# Binding a helical face of FixH

This site on the nitrogen fixation protein FixH from Lysobacter posed a mixed chemical problem. A helix studded with alanines and exposed aromatic rings ran into a region of charged side chains, loops and strands, so a binder had to cover nonpolar surface while accommodating the polar groups beside it.

Target sequence: MKSDTTAMRGRAHALGWVLAAATFAAAGAAFAQAHDEAFFKRDIAYFQQRSALSVHARLLGAQAVADHHGSDGRLGYRTFRIRARALETFKGDPPGEFDFEVTQEQPSRPPDGGDYILNLSRTPDGRWYLTDDSVGWIRATPGLLAHARTLKR

Starting minibinder: SELEEKAEELIEEMEEFIEQLEEIYNELEETGEVDEEVALEVLEDSAEVIDETFEFIKKYEDQLGPPILKKLKRVFKDIIEIFFDVSKALQ

All structures were modelled, and every effect on binding was a computational judgement of the interface rather than a measurement. Each variant was compared with the parent sequence, the best design up to that point. Mutated residues belong to the binder, and the residues they touch belong to the target.

## Helix 3 and its partners

The first variant combined Lys73→Gln, Arg74→Val and Phe84→Ile. Lys73 had lain against Phe39 and paired with Asp43, Arg74 had touched Ser134, and Phe84 had covered Ala29 and Ala32. Next to the parent, the variant was predicted to bind far worse. No reliable pose emerged, though the loss of the salt bridge was one plausible cause.

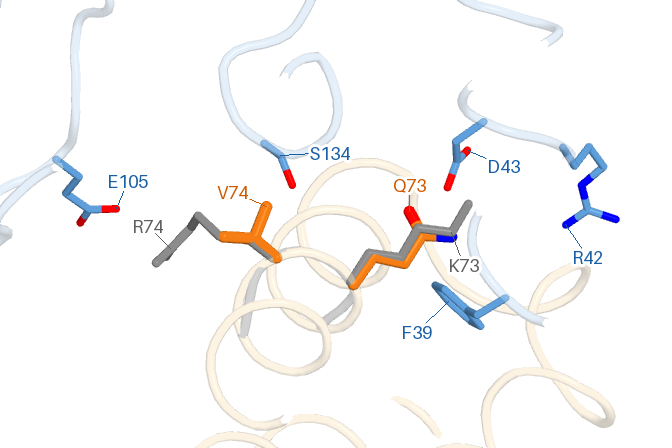
Lys73→Gln and Arg74→Val on the parent's pose near target Phe39, Asp43 and Ser134, with old side chains gray, new ones orange and target residues blue. In every panel, a dashed line is a polar contact in that particular model; only those that persist from model to model count as bonds in the text.

Glu29→Lys, Ile80→Leu and Phe84→His came next. Glu29 had no steady partner, Ile80 touched Ala32 and Asp36, and Phe84 covered Ala29 and Ala32. The mutations were predicted to enhance affinity, and all were carried forward. Leu80 additionally reached His35, His84 kept Ala29 and hydrogen-bonded to Arg139, and the binder's Glu81 gained a hydrogen bond to Tyr116. Lys29 made no steady contact. A polar ring may have suited this border between alanines and charge, although no mutation was tested alone.

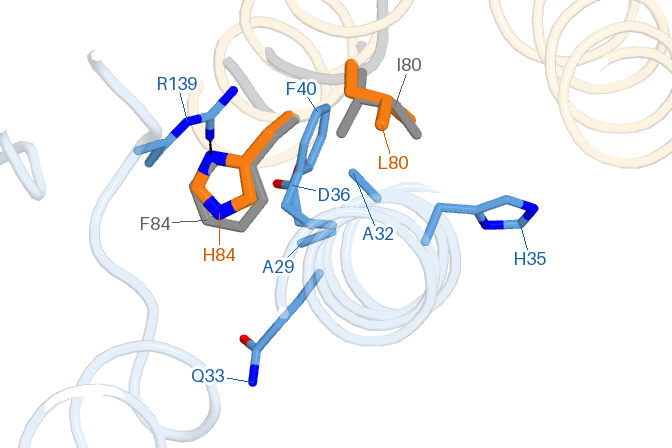
Ile80→Leu and Phe84→His among target Ala29, Ala32, His35, Asp36 and Arg139.

Lys71→Arg and Glu81→Trp replaced a lysine that grazed Glu105 and a glutamate that touched Tyr116 and Arg139. The computed result was a loss of binding. In a different pose, Arg71 had no steady partner and Trp81 lay against Phe40, Ile138 and Arg139. The new packing apparently did not repay the lost hydrogen bond to Tyr116.

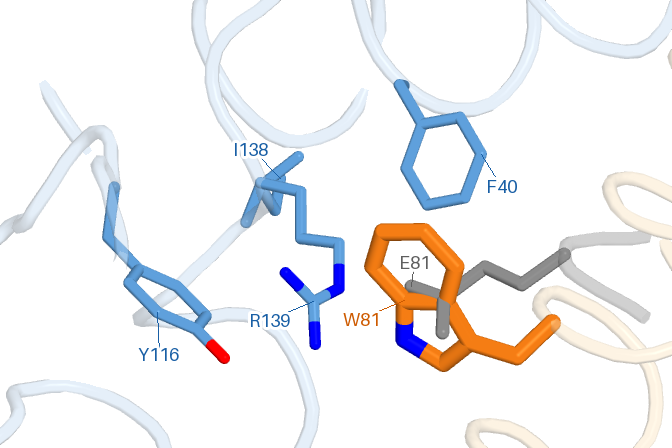
Glu81→Trp with target Phe40, Tyr116, Ile138 and Arg139.

Lys71→Tyr and Lys73→Ala removed the light contact with Glu105 and the lysine that lay over Phe39, close to the like charge of Arg42, and paired with Asp43. Modelled binding was much weaker than the parent's, with no dependable pose. As in the first variant, Lys73 was gone, suggesting that its long chain and terminal charge mattered.

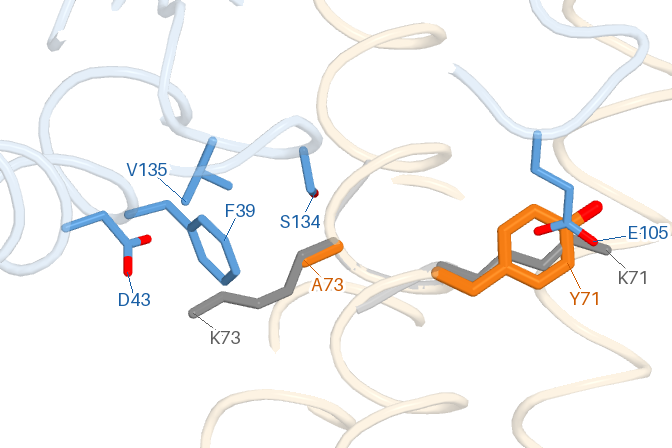
Lys71→Tyr and Lys73→Ala on the parent's pose, near target Phe39, Asp43 and Glu105.

Phe76→Trp, Glu81→Gln and Lys88→His altered contacts with Phe39, with Tyr116 and Arg139, and with Ala29, respectively. Together they were predicted to reduce affinity sharply. The binder sat differently: Trp76 touched Val135 instead of Phe39, Gln81 hydrogen-bonded to Arg139 but left Tyr116, and His88 lacked a steady partner. The bulky indole may not have fitted the original site.

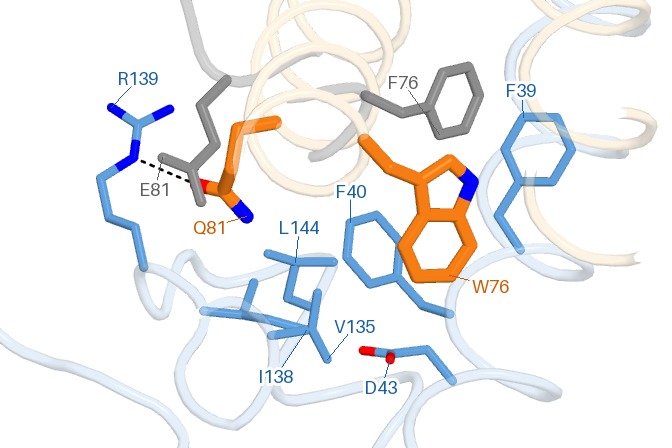
Phe76→Trp and Glu81→Gln near target Phe39, Val135 and Arg139.

Phe76→Met and Ser87→Met replaced the ring against Phe39 and a small residue facing Gly28 and Ala29. The prediction was a large loss. Met76 still touched Phe39, Met87 extended to Phe24 and Ala25, and the binder's Leu40 traded Ala21 for Trp17. Added contacts thus did not guarantee improvement; perhaps position 76 needed a ring, or methionine crowded the close approach at Gly28.

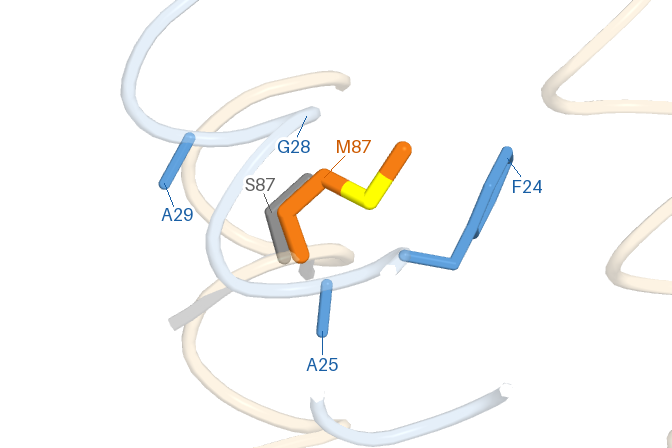
Ser87→Met against target Phe24, Ala25, Gly28 and Ala29.

## Helix 2 and the aromatic ridge

Glu37→Asp, Ala47→Leu and Phe54→Met changed residues resting on Trp17, on Phe31, and on His35, Ala38 and Phe39, respectively. This variant was expected to bind far less well than the parent. The pose shifted, leaving Asp37 without a steady contact, Leu47 on Ala26 and Met54 on Gln33, and the binder's Asp51 lost its hydrogen bond to His35. Exchanging small and large side chains probably spoiled the fit between the helices.

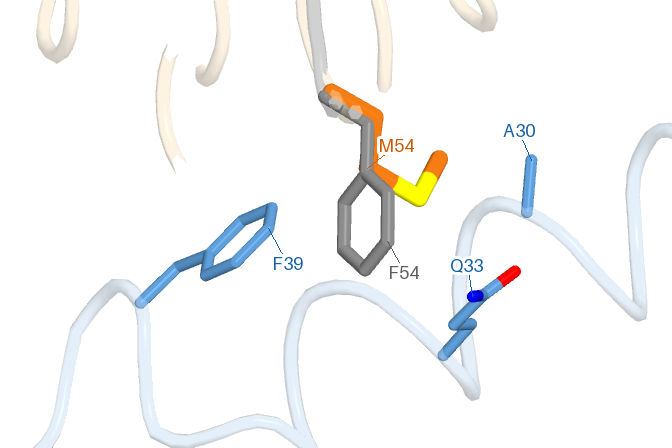
Phe54→Met with target Ala30, Gln33 and Phe39, the parent laid onto the new pose.

Glu22→Arg, Glu37→Arg and Phe54→Leu affected a glancing contact with Arg109, the packing on Trp17 and the ring beside His35 and Phe39. Predicted affinity fell steeply, and the complex could not be modelled with confidence. Leucine may have been a poor substitute for a flat ring among aromatic neighbours, but the arginines could also have contributed.

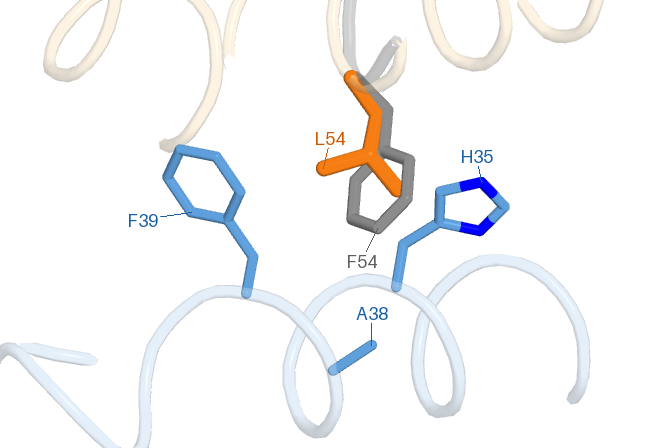
Phe54→Leu on the parent's pose, beside target His35, Ala38 and Phe39.

## The polar flank and the central groove

Arg74→Ala was paired with Leu90→Arg. In this parent, Arg74 formed a salt bridge with Glu105 and hydrogen bonds with Ser108 and Ser134, whereas Leu90 only brushed Ala25. The computed effect was a large loss. Ala74 scarcely reached Ser134, the binder's Lys70 lost its hold on that serine, and Arg90 merely grazed Ala21 and Ala25. Dismantling the polar network was the likelier cause, consistent with the earlier valine at 74.

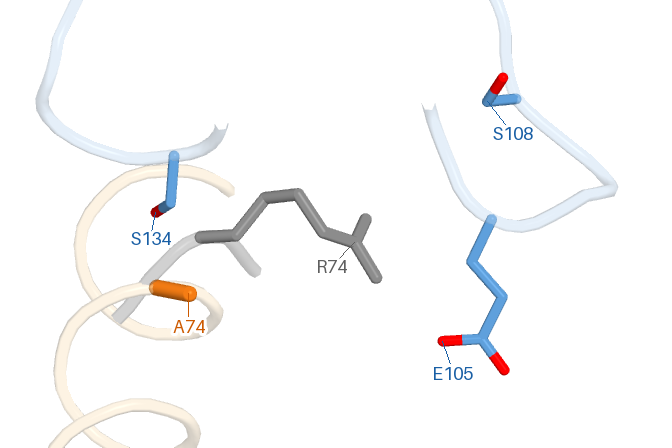
Arg74→Ala with target Glu105, Ser108 and Ser134.

Glu19→Phe, Phe54→Leu and Leu80→Arg replaced a residue with no steady partner, the ring on His35, Ala38 and Phe39, and the leucine on Ala32, His35 and Asp36. Relative to the parent, predicted binding was far poorer, and no credible pose was found. Arginine may have been too long and polar for position 80, although the loss of Phe54 again confounded the comparison.

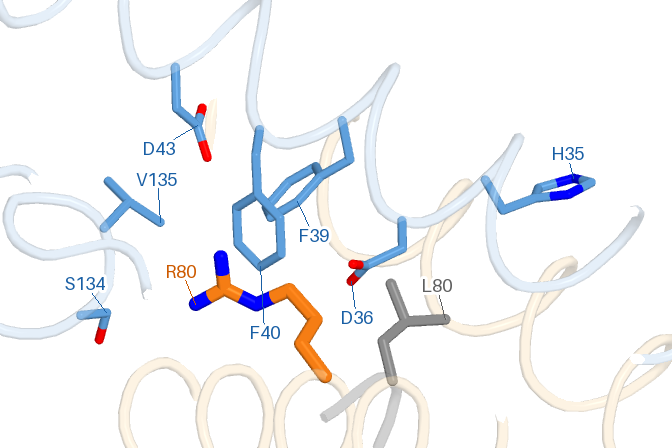
Leu80→Arg near target His35, Asp36, Phe39 and Phe40.

Glu22→Ala, Glu37→Tyr and Lys77→Tyr followed. The glutamates had brushed Arg109 and rested on Trp17, while Lys77 had run along Phe40, Trp137 and Ile138 and hydrogen-bonded to the Trp137 backbone. The mutations were predicted to weaken affinity greatly. The pose was too uncertain to interpret, but a rigid tyrosine seemed unlikely to reproduce lysine's flexible reach to the backbone.

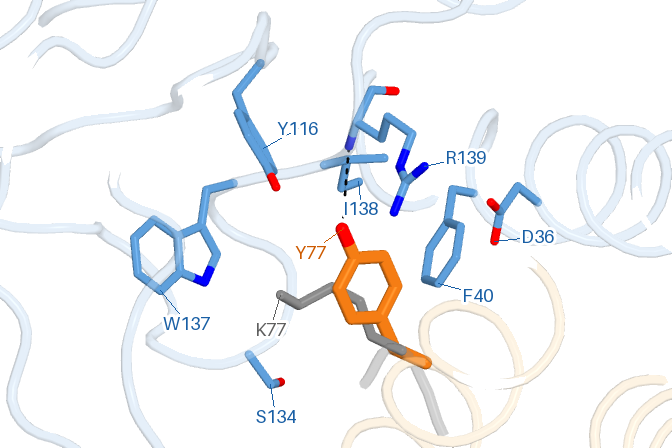
Lys77→Tyr near target Phe40, Trp137 and Ile138.

## The alanine-rich stretch

Glu22→Arg and Ser87→Ala changed the faint contact with Arg109 and the serine facing Gly28 and Ala29. The computed outcome was a loss. Ala87 kept the serine's partners and Arg22 had no steady contact, so the contacts offered little explanation.

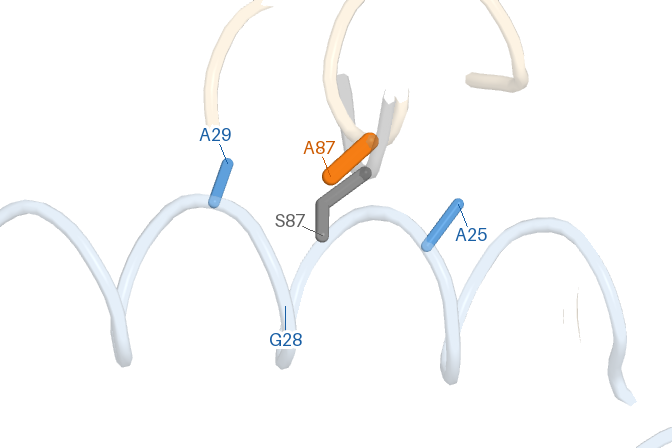
Ser87→Ala opposite target Ala25, Gly28 and Ala29.

Glu41→Val and Gln91→Arg replaced a residue without a steady partner and the terminal glutamine, which skimmed Ala25 and Ala26. The variant was predicted to bind worse than the parent. Val41 made no steady contact, and Arg91 paired with Asp36 in a shifted pose, where the binder's Glu81 no longer lay against Arg139 nor its Ser87 against Ala29. The new salt bridge may have come at the expense of the original fit.

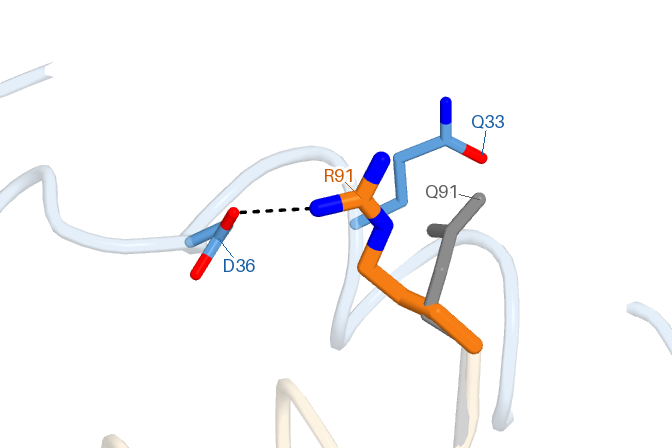
Gln91→Arg with target Gln33 and Asp36, the parent laid onto the new pose.

## The phenylalanines and the acidic loop

Glu44→Met and Phe76→Tyr altered a glutamate that only just reached Phe24 and the ring against Phe39. The pair was predicted to raise affinity, and both mutations entered the parent sequence. Met44 settled against Phe24, while Tyr76 kept Phe39, added Phe40 and hydrogen-bonded to His35. Methionine plausibly offered a better nonpolar surface, and tyrosine, unlike tryptophan or methionine at 76, preserved the six-membered ring's shape while adding a hydroxyl. Their separate contributions remained unknown.

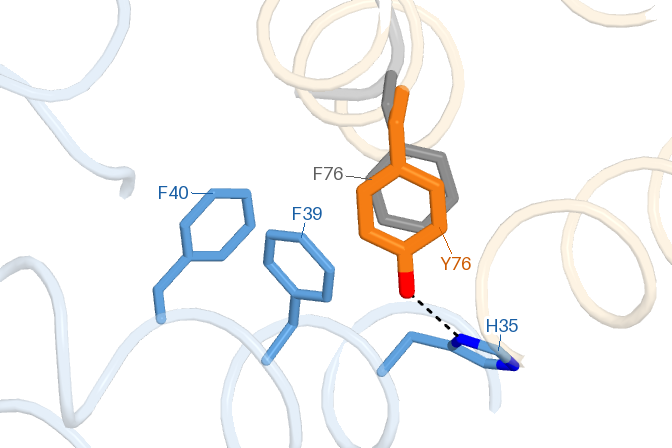
Phe76→Tyr with target His35, Phe39 and Phe40.

Leu43→Met, Ile57→Val and Lys70→Arg changed residues touching Phe24, Phe39, and the loop of Asp132, Asp133 and Ser134, respectively. Computed binding was essentially unchanged, and the parent was retained. Met43 lost steady contact, Val57 still touched Phe39, and Arg70 paired with Asp132 alone. These positions seemed to tolerate conservative changes.

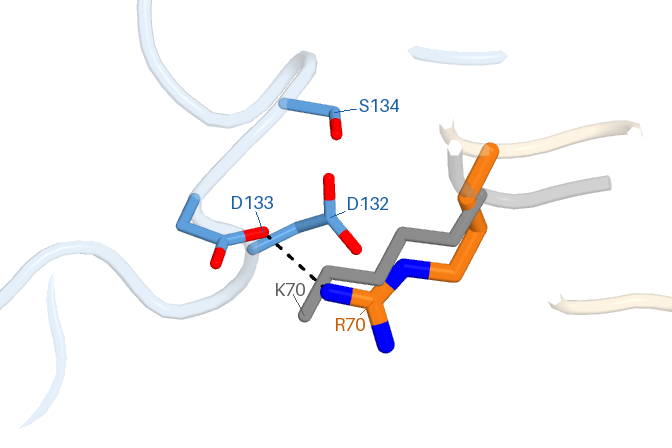
Lys70→Arg beside target Asp132, Asp133 and Ser134.

## What the target favors

The best design carried Glu29→Lys, Glu44→Met, Phe76→Tyr, Ile80→Leu and Phe84→His, and was predicted to bind far better than the starting sequence. In its confidently modelled interface, His84 rested on Ala29 and Ala32 without the earlier hydrogen bond to Arg139.

Final sequence: SELEEKAEELIEEMEEFIEQLEEIYNELKETGEVDEEVALEVLMDSAEVIDETFEFIKKYEDQLGPPILKKLKRVYKDILEIFHDVSKALQ

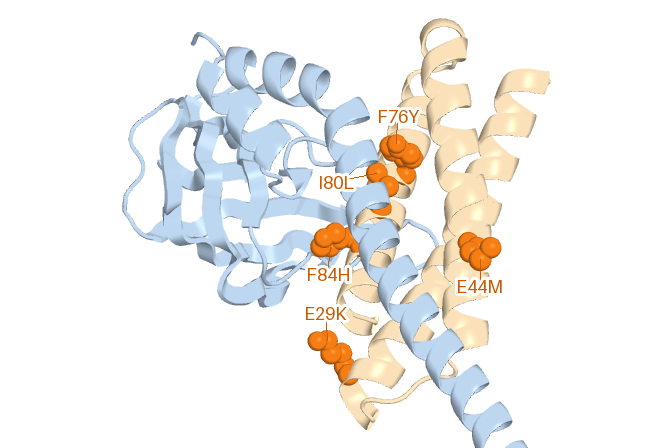
The final complex, with the target pale blue, the binder pale orange and side chains that differ from the start shown as orange spheres.

The predictions favored nonpolar cover for the target's aromatic ridge: binder Met44 on Phe24, a small Ala47 at Phe31, and the rings of Phe54 and Tyr76 around His35 and Phe39. Facing the target's alanines, they favored Leu80, His84 and a small Ser87. On the polar flank, they favored long cationic side chains at binder positions 70, 73, 74 and 77, which reached the target's Asp132, Asp43, Ser134 and Trp137 backbone, respectively, and a glutamate at 81 for Tyr116.

Because mutations always came in groups, these preferences remained inferences. The predictions argued against shortening Lys73 or Arg74, removing the ring at 54 or 76, replacing Glu37, Lys77 or Glu81, and adding bulk or new salt bridges that displaced the binder.